We start with a 64-residue minibinder that lays its second and third helices against a largely helical face of its target, a plasmid stabilization protein from Azospirillum.

Here is the target: MEPGSDASRVPCIPQGRQGRLTALRVIQSPRAKRDVIDHYTRIGLRNEDAAEHFLMAVARAVSRIAERPDIGSTRLWRNPALRGVRAWPVIGFERYIVYYRRQTPDSLRILRLLHGAVLPEGALRTPD

And here is the starting design: SLREYVEEKAEELQNPELTPSQKKKIFKEVLKKIRRALQKGRTEEAIRLFLLVFNAALEFFGQQ

Structure prediction before any mutation:
């Protein structure tokens, strides 16, 4: 429910509420959610602190992409269905790469979170 | 139960007196407990709770 203030006049660039005016809304695909869980639990079997740091790093990476969606590198995809997909590494865990694309003018979709040893074009075929 | 634990911690996170460092600690504790539950079995409840808490962490830590 819109709480009362006239939506057009909340100090408009406000601050907390509109602090995300330039950040895109993030949609996580089901496969990307599974990727996060898989990596998180696997890392945690070896090192609990590393697992928690990994999640925080993923959160920061997603936020960064939402603020500046064009920072991820484009790839020369052979599959035209992957046009527009970008890659951004998880800082601090750079072998883990976020693959995402703009979905609407106001949103982006996280397609996968893959380890760098995974060949991305094959792994990304299903997120369409 | 895991659900009750997560709900209690969600209420703690509403405390305006918490510092960001204290909130970070609570998120870490909650996520760790859910991870241990996921390791015992990927029940639908544990997955749902993980996604709930992780989305909250995205909002909190992504903003700085």
């Amino acid at each position: 429910m819109e709480p009362g203030s006239d939506a057009s006049r909340v100090p408009c660039i406000p601050q907390g509420r509109q602090g995300r005016l330039t950040a895109l809304r993030v949609i996580q695909s089901p496969r990307a959610k599974r990727d996060v869980i898989d990596h998180y639990t696997r890392i945690g079997l070896r090192n609990e602190d590393a697992a928690e740091h990994f999640l925080m790093a993923v959160a920061r990476a997603v936020s960064r992409i939402a603020e500046r969606p064009d920072i991820g590198s484009t790839r020369l995809w052979r599959n035209p269905a992957l046009r527009g997909v970008r890659a951004w590494p998880v800082i601090g865990f750079e072998r883990y790469i976020v693959y995402y694309r703009r979905q609407t003018p106001d949103s982006l979709r996280i397609l996968r979170l893959l380890h760098g040893a995974v060949l991305p074009e094959g792994a990304l075929r299903t997120p369409d | 139960s895991l659900r009750e634990y997560v709900e209690e911690k969600a209420e703690e996170l509403q405390n305006p007196e918490l510092t960001p460092s204290q909130k970070k600690k609570i998120f870490k504790e909650v996520l760790k407990k859910i991870r241990r539950a996921l390791q015992k079995g990927r029940t639908e409840e544990a997955i749902r709770l993980f996604l709930l808490v992780f989305n909250a962490a995205l909002e909190f830590f992504g903003q700085q």

On helix 2, the binder's Lys32, Arg35 and Arg36 form salt bridges with the target's Glu48, and Arg35 also pairs with target Glu52. From helix 3, Phe50 and Phe54 cover a hydrophobic patch made of the target's Val36, Ile37, Tyr40 and Leu55. Farther along, Leu58 and Phe61 meet the target's Ala59 and Met56.

All the structures we will see, and the effect of every substitution, come from computational prediction and have not been measured. Each variant is made from the best design so far, which we call the working design, and is compared with it.

## Variant 1: Phe61Tyr

Near the end of helix 3, Phe61 rests against the target's Met56, and Phe61Tyr adds a hydroxyl to its ring. Predicted binding is essentially unchanged, so we keep the starting design. Tyrosine makes the same contact, probably because the ring is what Met56 meets, although a backbone hydrogen bond from binder Gly62 to target Ser63 is lost.

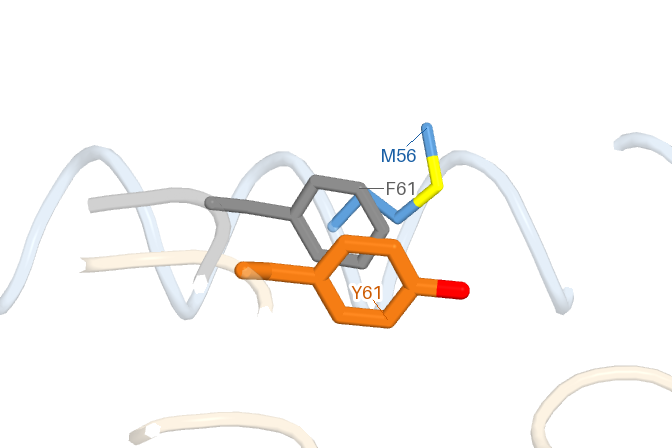
Phe61Tyr beside target Met56, with the old side chain in gray, the new one in orange and the target's residues in blue. The close-ups each come from a single predicted structure, whose polar contacts are dashed; a bond that most other predictions lack is treated as absent in the text.

## Variant 2: Lys24Ile

Lys24, on helix 2, has no lasting contact with the target. Lys24Ile replaces it with a branched hydrocarbon. Predicted binding is greatly improved, and this becomes the working design. The isoleucine only grazes target Met56, while binder Lys32 gains contact with target Glu52. A nonpolar neighbor may suit the methionine better than a charged one, but such light contact hardly explains so large a gain.

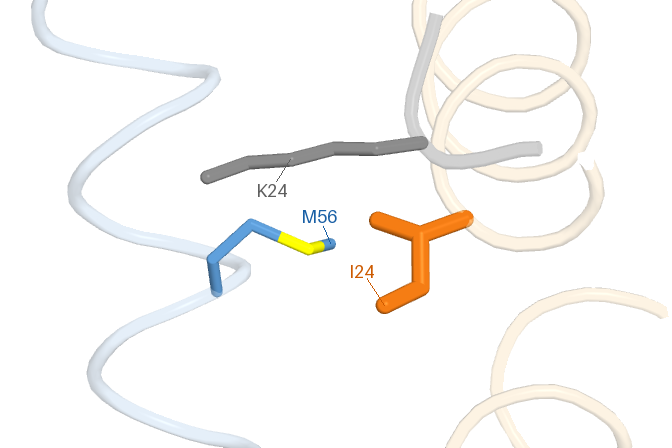
Lys24Ile near the target's Met56.

## Variant 3: Phe54Arg

Phe54 sits in the middle of helix 3, among the target's Val36, Leu55, Val58 and Ala59. With Phe54Arg, the variant scores far below the working design. The binder can no longer be placed reliably on the target. The likely trouble is that arginine removes the ring's packing and brings a charge into hydrophobic surroundings.

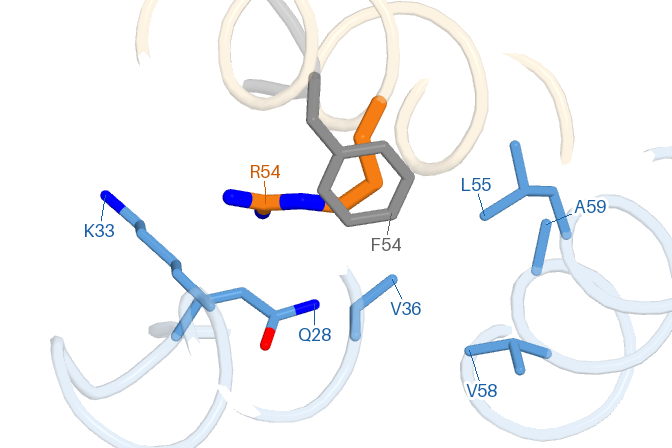
Phe54Arg with target Gln28, Lys33, Val36, Leu55, Val58 and Ala59.

## Variant 4: Lys32Arg + Arg42Ser

Lys32 lies against target Glu52. Arg42, in the loop between the two binding helices, has a salt bridge to target Asp38 and a hydrogen bond to target Thr41. Together, these substitutions are predicted to weaken binding sharply. Arg32 gains salt bridges to the target's Glu48 and Asp49, but Ser42 holds on to nothing. We cannot assign the loss to either substitution, though added salt bridges evidently guarantee little.

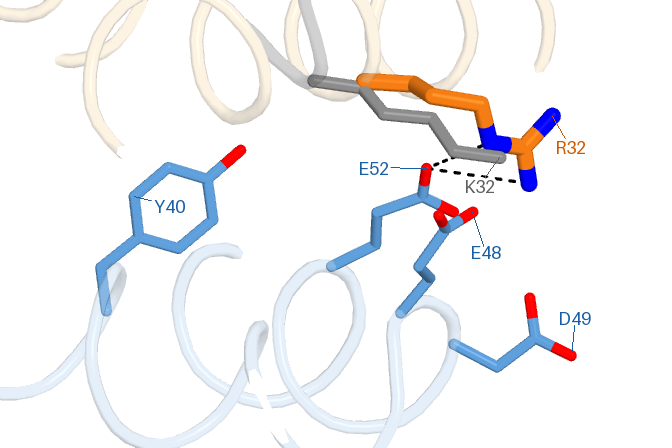
Lys32Arg among the target's Tyr40, Glu48, Asp49 and Glu52.

## Variant 5: Lys28Leu + Leu31Phe

On helix 2, Lys28 touches target Met56, while Leu31 touches target Leu55 and hydrogen-bonds through its backbone to target Tyr40. The pair of substitutions scores about level with the working design and is set aside. Both new side chains contact target Met56, as do binder Ile24 and Phe27. Contacts with target Thr41 are lost, however, which may offset the extra packing.

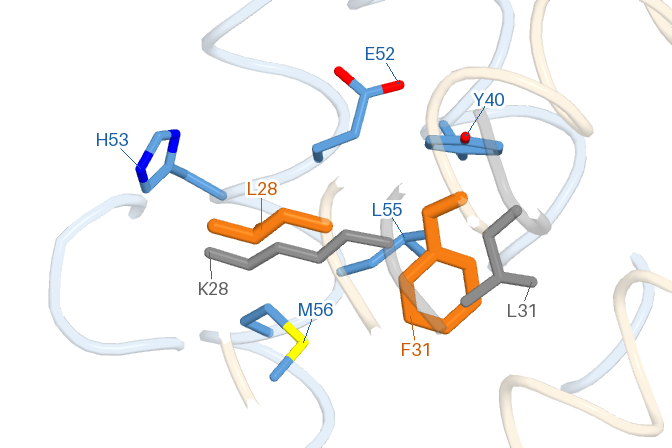
Lys28Leu + Leu31Phe with target Tyr40, Glu52, His53, Leu55 and Met56.

## Variant 6: Arg42Trp

Back in the loop, Arg42Trp puts a large aromatic ring in place of the arginine that bonds to target Asp38 and Thr41. There is no appreciable change in predicted binding, and arginine stays. The tryptophan lies across the target's Arg34, Ile37 and Asp38. Either this packing makes up for the polar bonds, or those bonds contribute little.

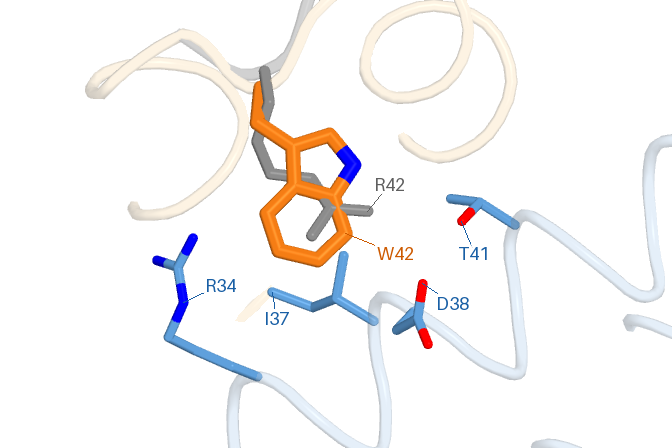
Arg42Trp by target Arg34, Ile37, Asp38 and Thr41, with the old binder laid onto the new pose.

## Variant 7: Lys28Ile + Phe50Ala

Here Lys28, next to target Met56, becomes isoleucine. Phe50, whose ring meets the target's Val36, Ile37, Tyr40 and Leu55, becomes alanine. Predicted binding is severely reduced, and no dependable arrangement of the complex emerges. A methyl group probably leaves too much of the hydrophobic patch uncovered, although Lys28Ile may share the blame.

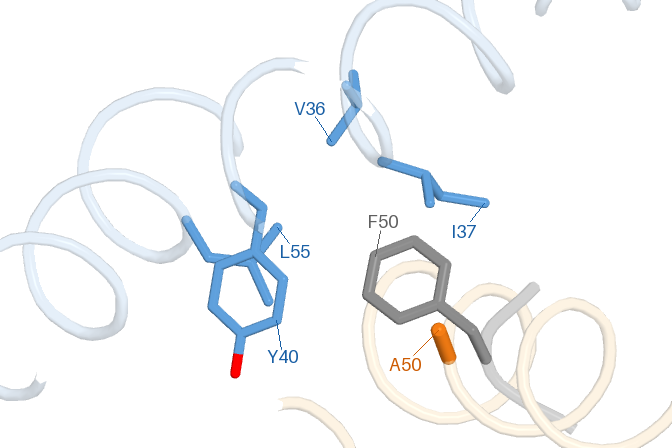
Phe50Ala with the target's Val36, Ile37, Tyr40 and Leu55.

## Variant 8: Leu51Asn

Leu51, on helix 3, leans on target Lys33. Leu51Asn offers a polar amide of roughly similar size. It is predicted to improve binding, and we carry it forward. Asparagine touches the same lysine, so the contacts do not explain the gain. Perhaps a polar group is more comfortable beside that charged side chain.

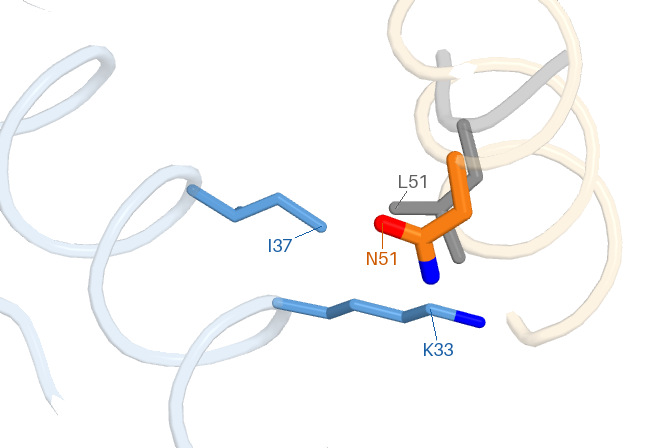
Leu51Asn near target Lys33 and Ile37.

## Variant 9: Arg36Glu

Arg36 reaches from helix 2 to form a salt bridge with target Glu48, and Arg36Glu reverses its charge. This variant scores below the working design. Two carboxylates now sit close together and presumably repel. Binder Lys32 picks up a salt bridge to target Glu48, but that apparently falls short of compensating.

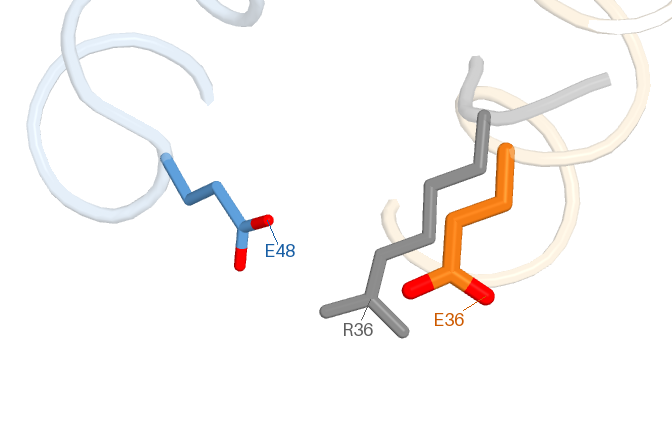
Arg36Glu opposite the target's Glu48.

## Variant 10: Arg35Lys + Ile47Tyr

Arg35 stretches over the target's Tyr40, Thr41 and Ala51 and pairs with its Glu48 and Glu52. Ile47, on helix 3, just brushes target Ile37. Changing both is predicted to impair binding greatly. Lys35 keeps the bridge to Glu48 but loses the one to Glu52, and binder Arg36 loses its bridge too. Tyr47 now presses on target Lys33 and Ile37. The thinner charge network or the bulkier ring could be responsible.

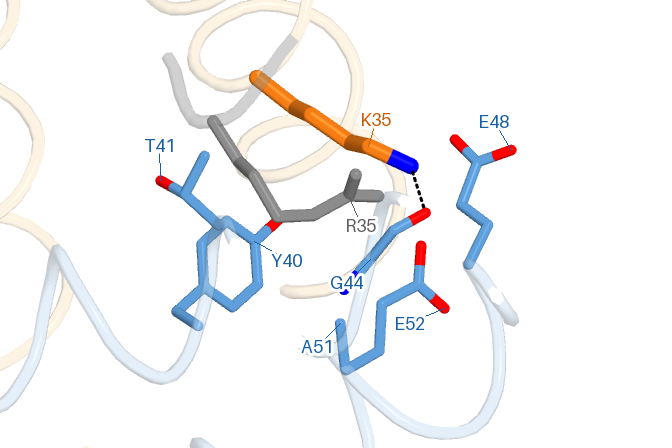
Arg35Lys with target Tyr40, Thr41, Gly44, Glu48, Ala51 and Glu52.

## Variant 11: Arg42Gly + Asn51Asp

Arg42Gly removes the side chain that bonds to target Asp38 and Thr41, and Asn51Asp puts a negative charge where asparagine touches target Lys33. Predicted binding stays about the same, so neither is kept. Gly42 makes no persistent contact, and Asp51 touches the lysine without forming a salt bridge. Unless the two effects cancel, the loop arginine looks dispensable.

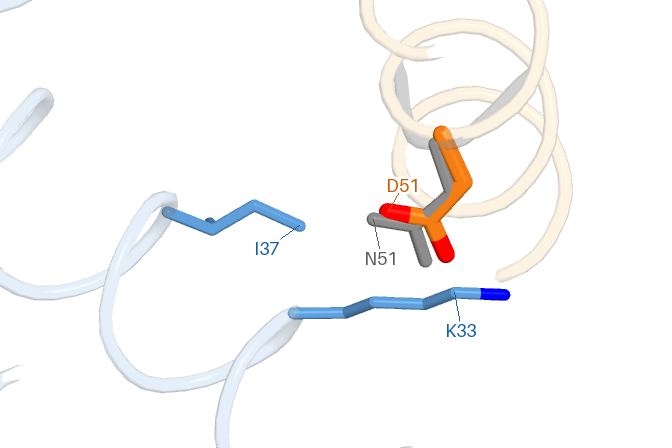
Asn51Asp beside the target's Lys33 and Ile37.

## Variant 12: Lys32Tyr

We return to Lys32, which lies along target Glu52, and make it a tyrosine. Predicted binding is reduced. The ring still contacts the glutamate, and binder Phe61 gains contact with target Arg60. A reasonable inference is that this acidic stretch prefers lysine's slim, flexible, charged side chain to a neutral ring.

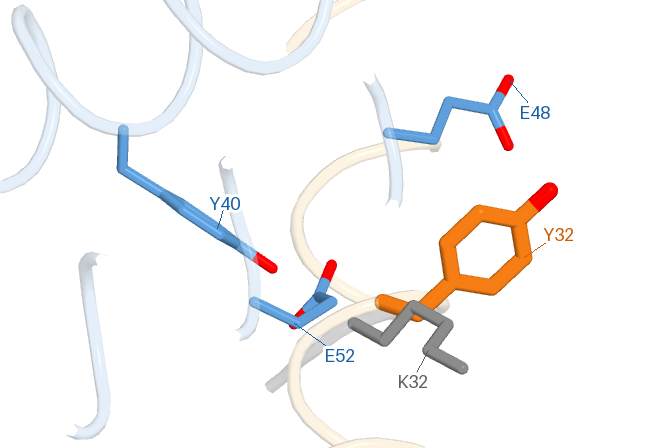
Lys32Tyr with target Tyr40, Glu48 and Glu52.

## Variant 13: Arg36Lys

Arg36Lys exchanges one basic side chain for another at the salt bridge with target Glu48. The variant scores on a par with the working design, which we retain. Lysine forms the same bridge. Taken with Arg36Glu, this suggests that the sign of the charge matters more here than the group carrying it.

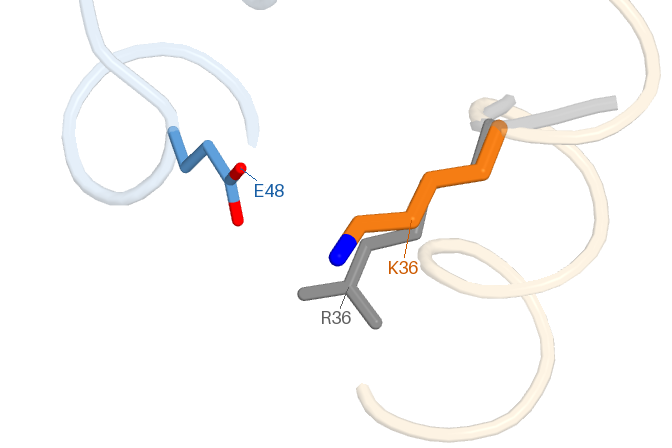
Arg36Lys facing target Glu48.

## Variant 14: Arg35Ile + Phe50Ile

Two well-connected residues now become isoleucine: Arg35, the partner of target Glu48 and Glu52, and Phe50, on the hydrophobic patch. Predicted binding is about unchanged, and the working design stands. Ile35 gives up the salt bridges but lies against the target's Tyr40, Gly44 and Glu48. Ile50 keeps target Ile37 and Tyr40, and binder Leu31 also closes on that tyrosine. Nonpolar packing around it may replace what is lost.

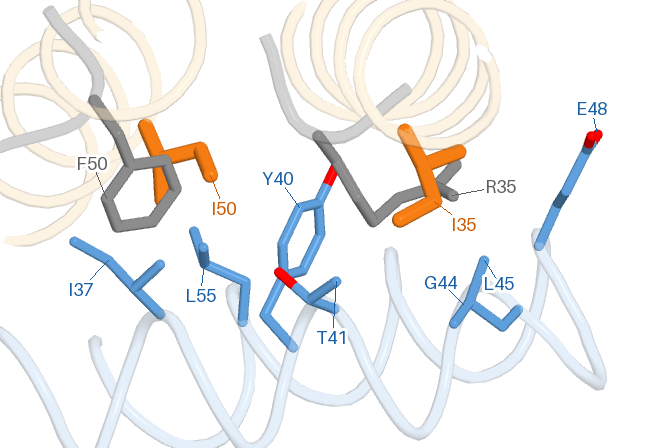
Arg35Ile + Phe50Ile with target residues including Ile37, Tyr40, Gly44 and Glu48.

## Variant 15: Leu52Arg + Phe61Tyr

Both positions are on helix 3, where Leu52 has no regular contact with the target and Phe61 touches target Met56 and Ala59. The combination is predicted to strengthen binding, and both substitutions join the working design. Arg52 still finds no partner, and Tyr61 keeps only the alanine, so the contacts offer no explanation. Phe61Tyr alone was neutral, which hints at Leu52Arg, but that comparison used an earlier design.

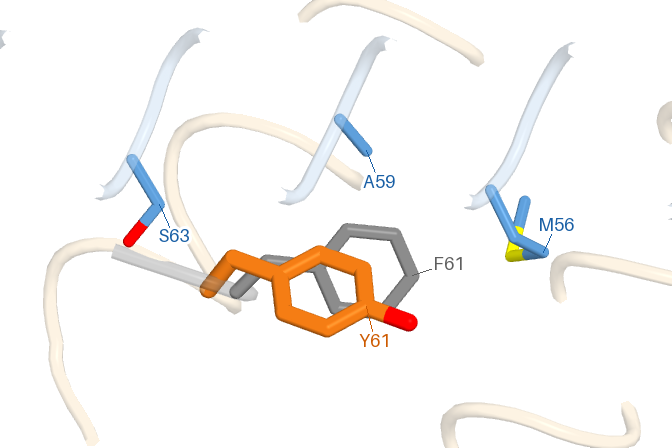
Phe61Tyr near target Met56, Ala59 and Ser63, with the old binder superimposed on the new pose.

## Variant 16: Leu58Ile

Leu58 sits against the target's Ala59 and Val62. Leu58Ile keeps its size and moves the branch closer to the backbone. This variant scores above the working design and takes its place. Ile58 holds both contacts and adds target Ser63, while on helix 2, binder Ile24 and Phe27 settle against target Met56. The new shape may let both helices seat more closely.

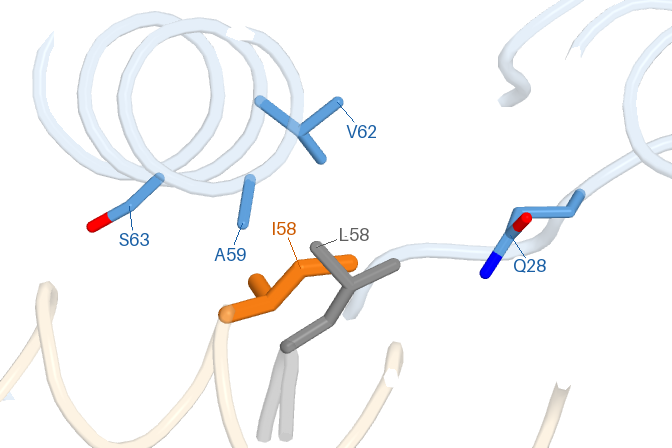
Leu58Ile with the target's Gln28, Ala59, Val62 and Ser63.

## Variant 17: Leu31Tyr

Leu31 contacts target Leu55, with its backbone bonded to target Tyr40. Leu31Tyr is predicted to weaken binding. The tyrosine keeps both interactions and reaches target Met56, but binder Lys32 loses a salt bridge to target Asp49, and binder Arg35 lifts off target Thr41 and Ala51. Since phenylalanine was tolerated here alongside Lys28Leu, the hydroxyl may be harder to accommodate than the ring.

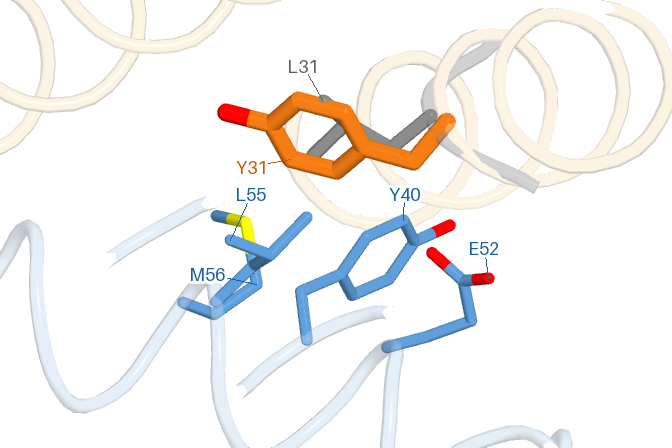
Leu31Tyr among target Tyr40, Glu52, Leu55 and Met56.

## Variant 18: Phe27Asp + Phe50Val

This variant removes two rings, Phe27 from beside target Met56 and Phe50 from the hydrophobic patch. It scores far below the working design. The binder shifts, and Asp27 turns to the target's Arg9, forming a salt bridge, and to its Val10. Val50 keeps only target Ile37 and Tyr40, and binder Ile24 leaves the methionine. Lost hydrophobic cover is the likely cause, though we cannot separate the two substitutions.

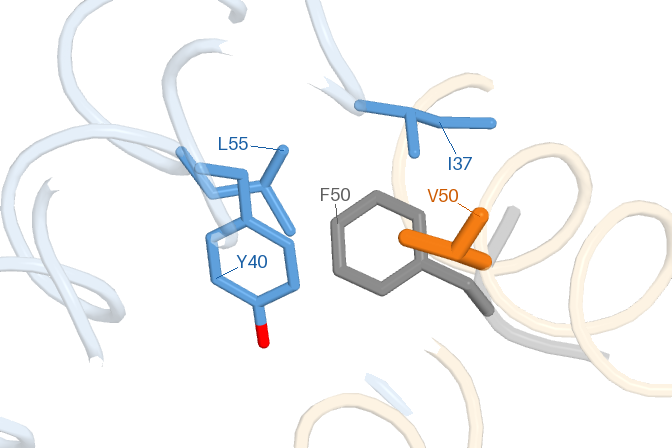
Phe50Val with target Ile37, Tyr40 and Leu55, the old binder overlaid on the new pose.

## Variant 19: Phe50Met

Phe50Met puts a flexible nonpolar chain where the ring meets the target's Val36, Ile37, Tyr40 and Leu55. Predicted binding is effectively unchanged, and phenylalanine stays. Methionine touches just Ile37 and Tyr40, as isoleucine and valine did. The position therefore seems not to need an aromatic ring, and a sizable hydrophobic side chain may be enough.

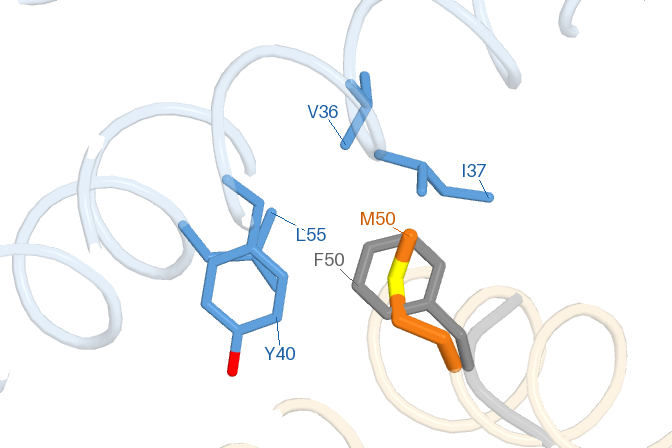
Phe50Met against target Val36, Ile37, Tyr40 and Leu55.

## The resulting design

The best design overall is variant 16, carrying Lys24Ile + Leu51Asn + Leu52Arg + Leu58Ile + Phe61Tyr. Its predicted binding is greatly improved over the start, and its interface is modelled with confidence.

Its sequence is: SLREYVEEKAEELQNPELTPSQKIKIFKEVLKKIRRALQKGRTEEAIRLFNRVFNAAIEFYGQQ

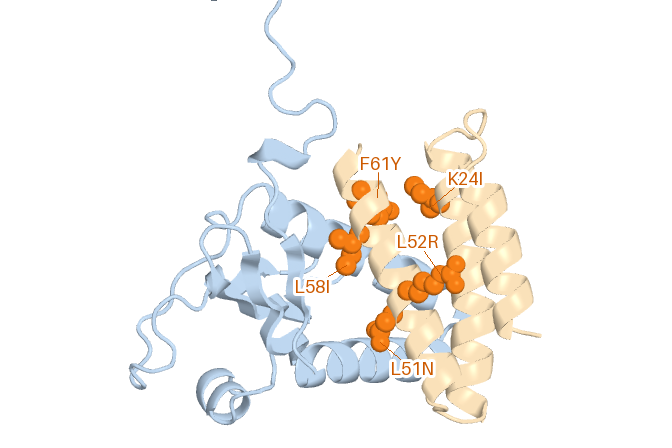
The whole final complex, with the target in pale blue, the binder in pale orange and the side chains that differ from the start as orange spheres.

So what does this target want? The predictions favor a hydrophobic center, with binder Phe54 over the target's Val36, Leu55, Val58 and Ala59, and a substantial nonpolar residue, such as phenylalanine or methionine, at binder position 50. They favor extending that surface with Ile24 and Phe27 beside target Met56, and with Ile58 against target Ala59, Val62 and Ser63.

Facing the target's Glu48, Asp49 and Glu52, they favor lysine at binder position 32 and either basic residue at 36. Binder position 35 may serve through packing as well as charge, position 51 does better polar, and loop position 42 appears permissive.

The single substitutions to avoid in the binder, by these predictions, are arginine at 54, glutamate at 36 and tyrosine at 31 or 32. With less certainty, because they come from paired substitutions, the results also warn against a small residue at 50 or an acid at 27.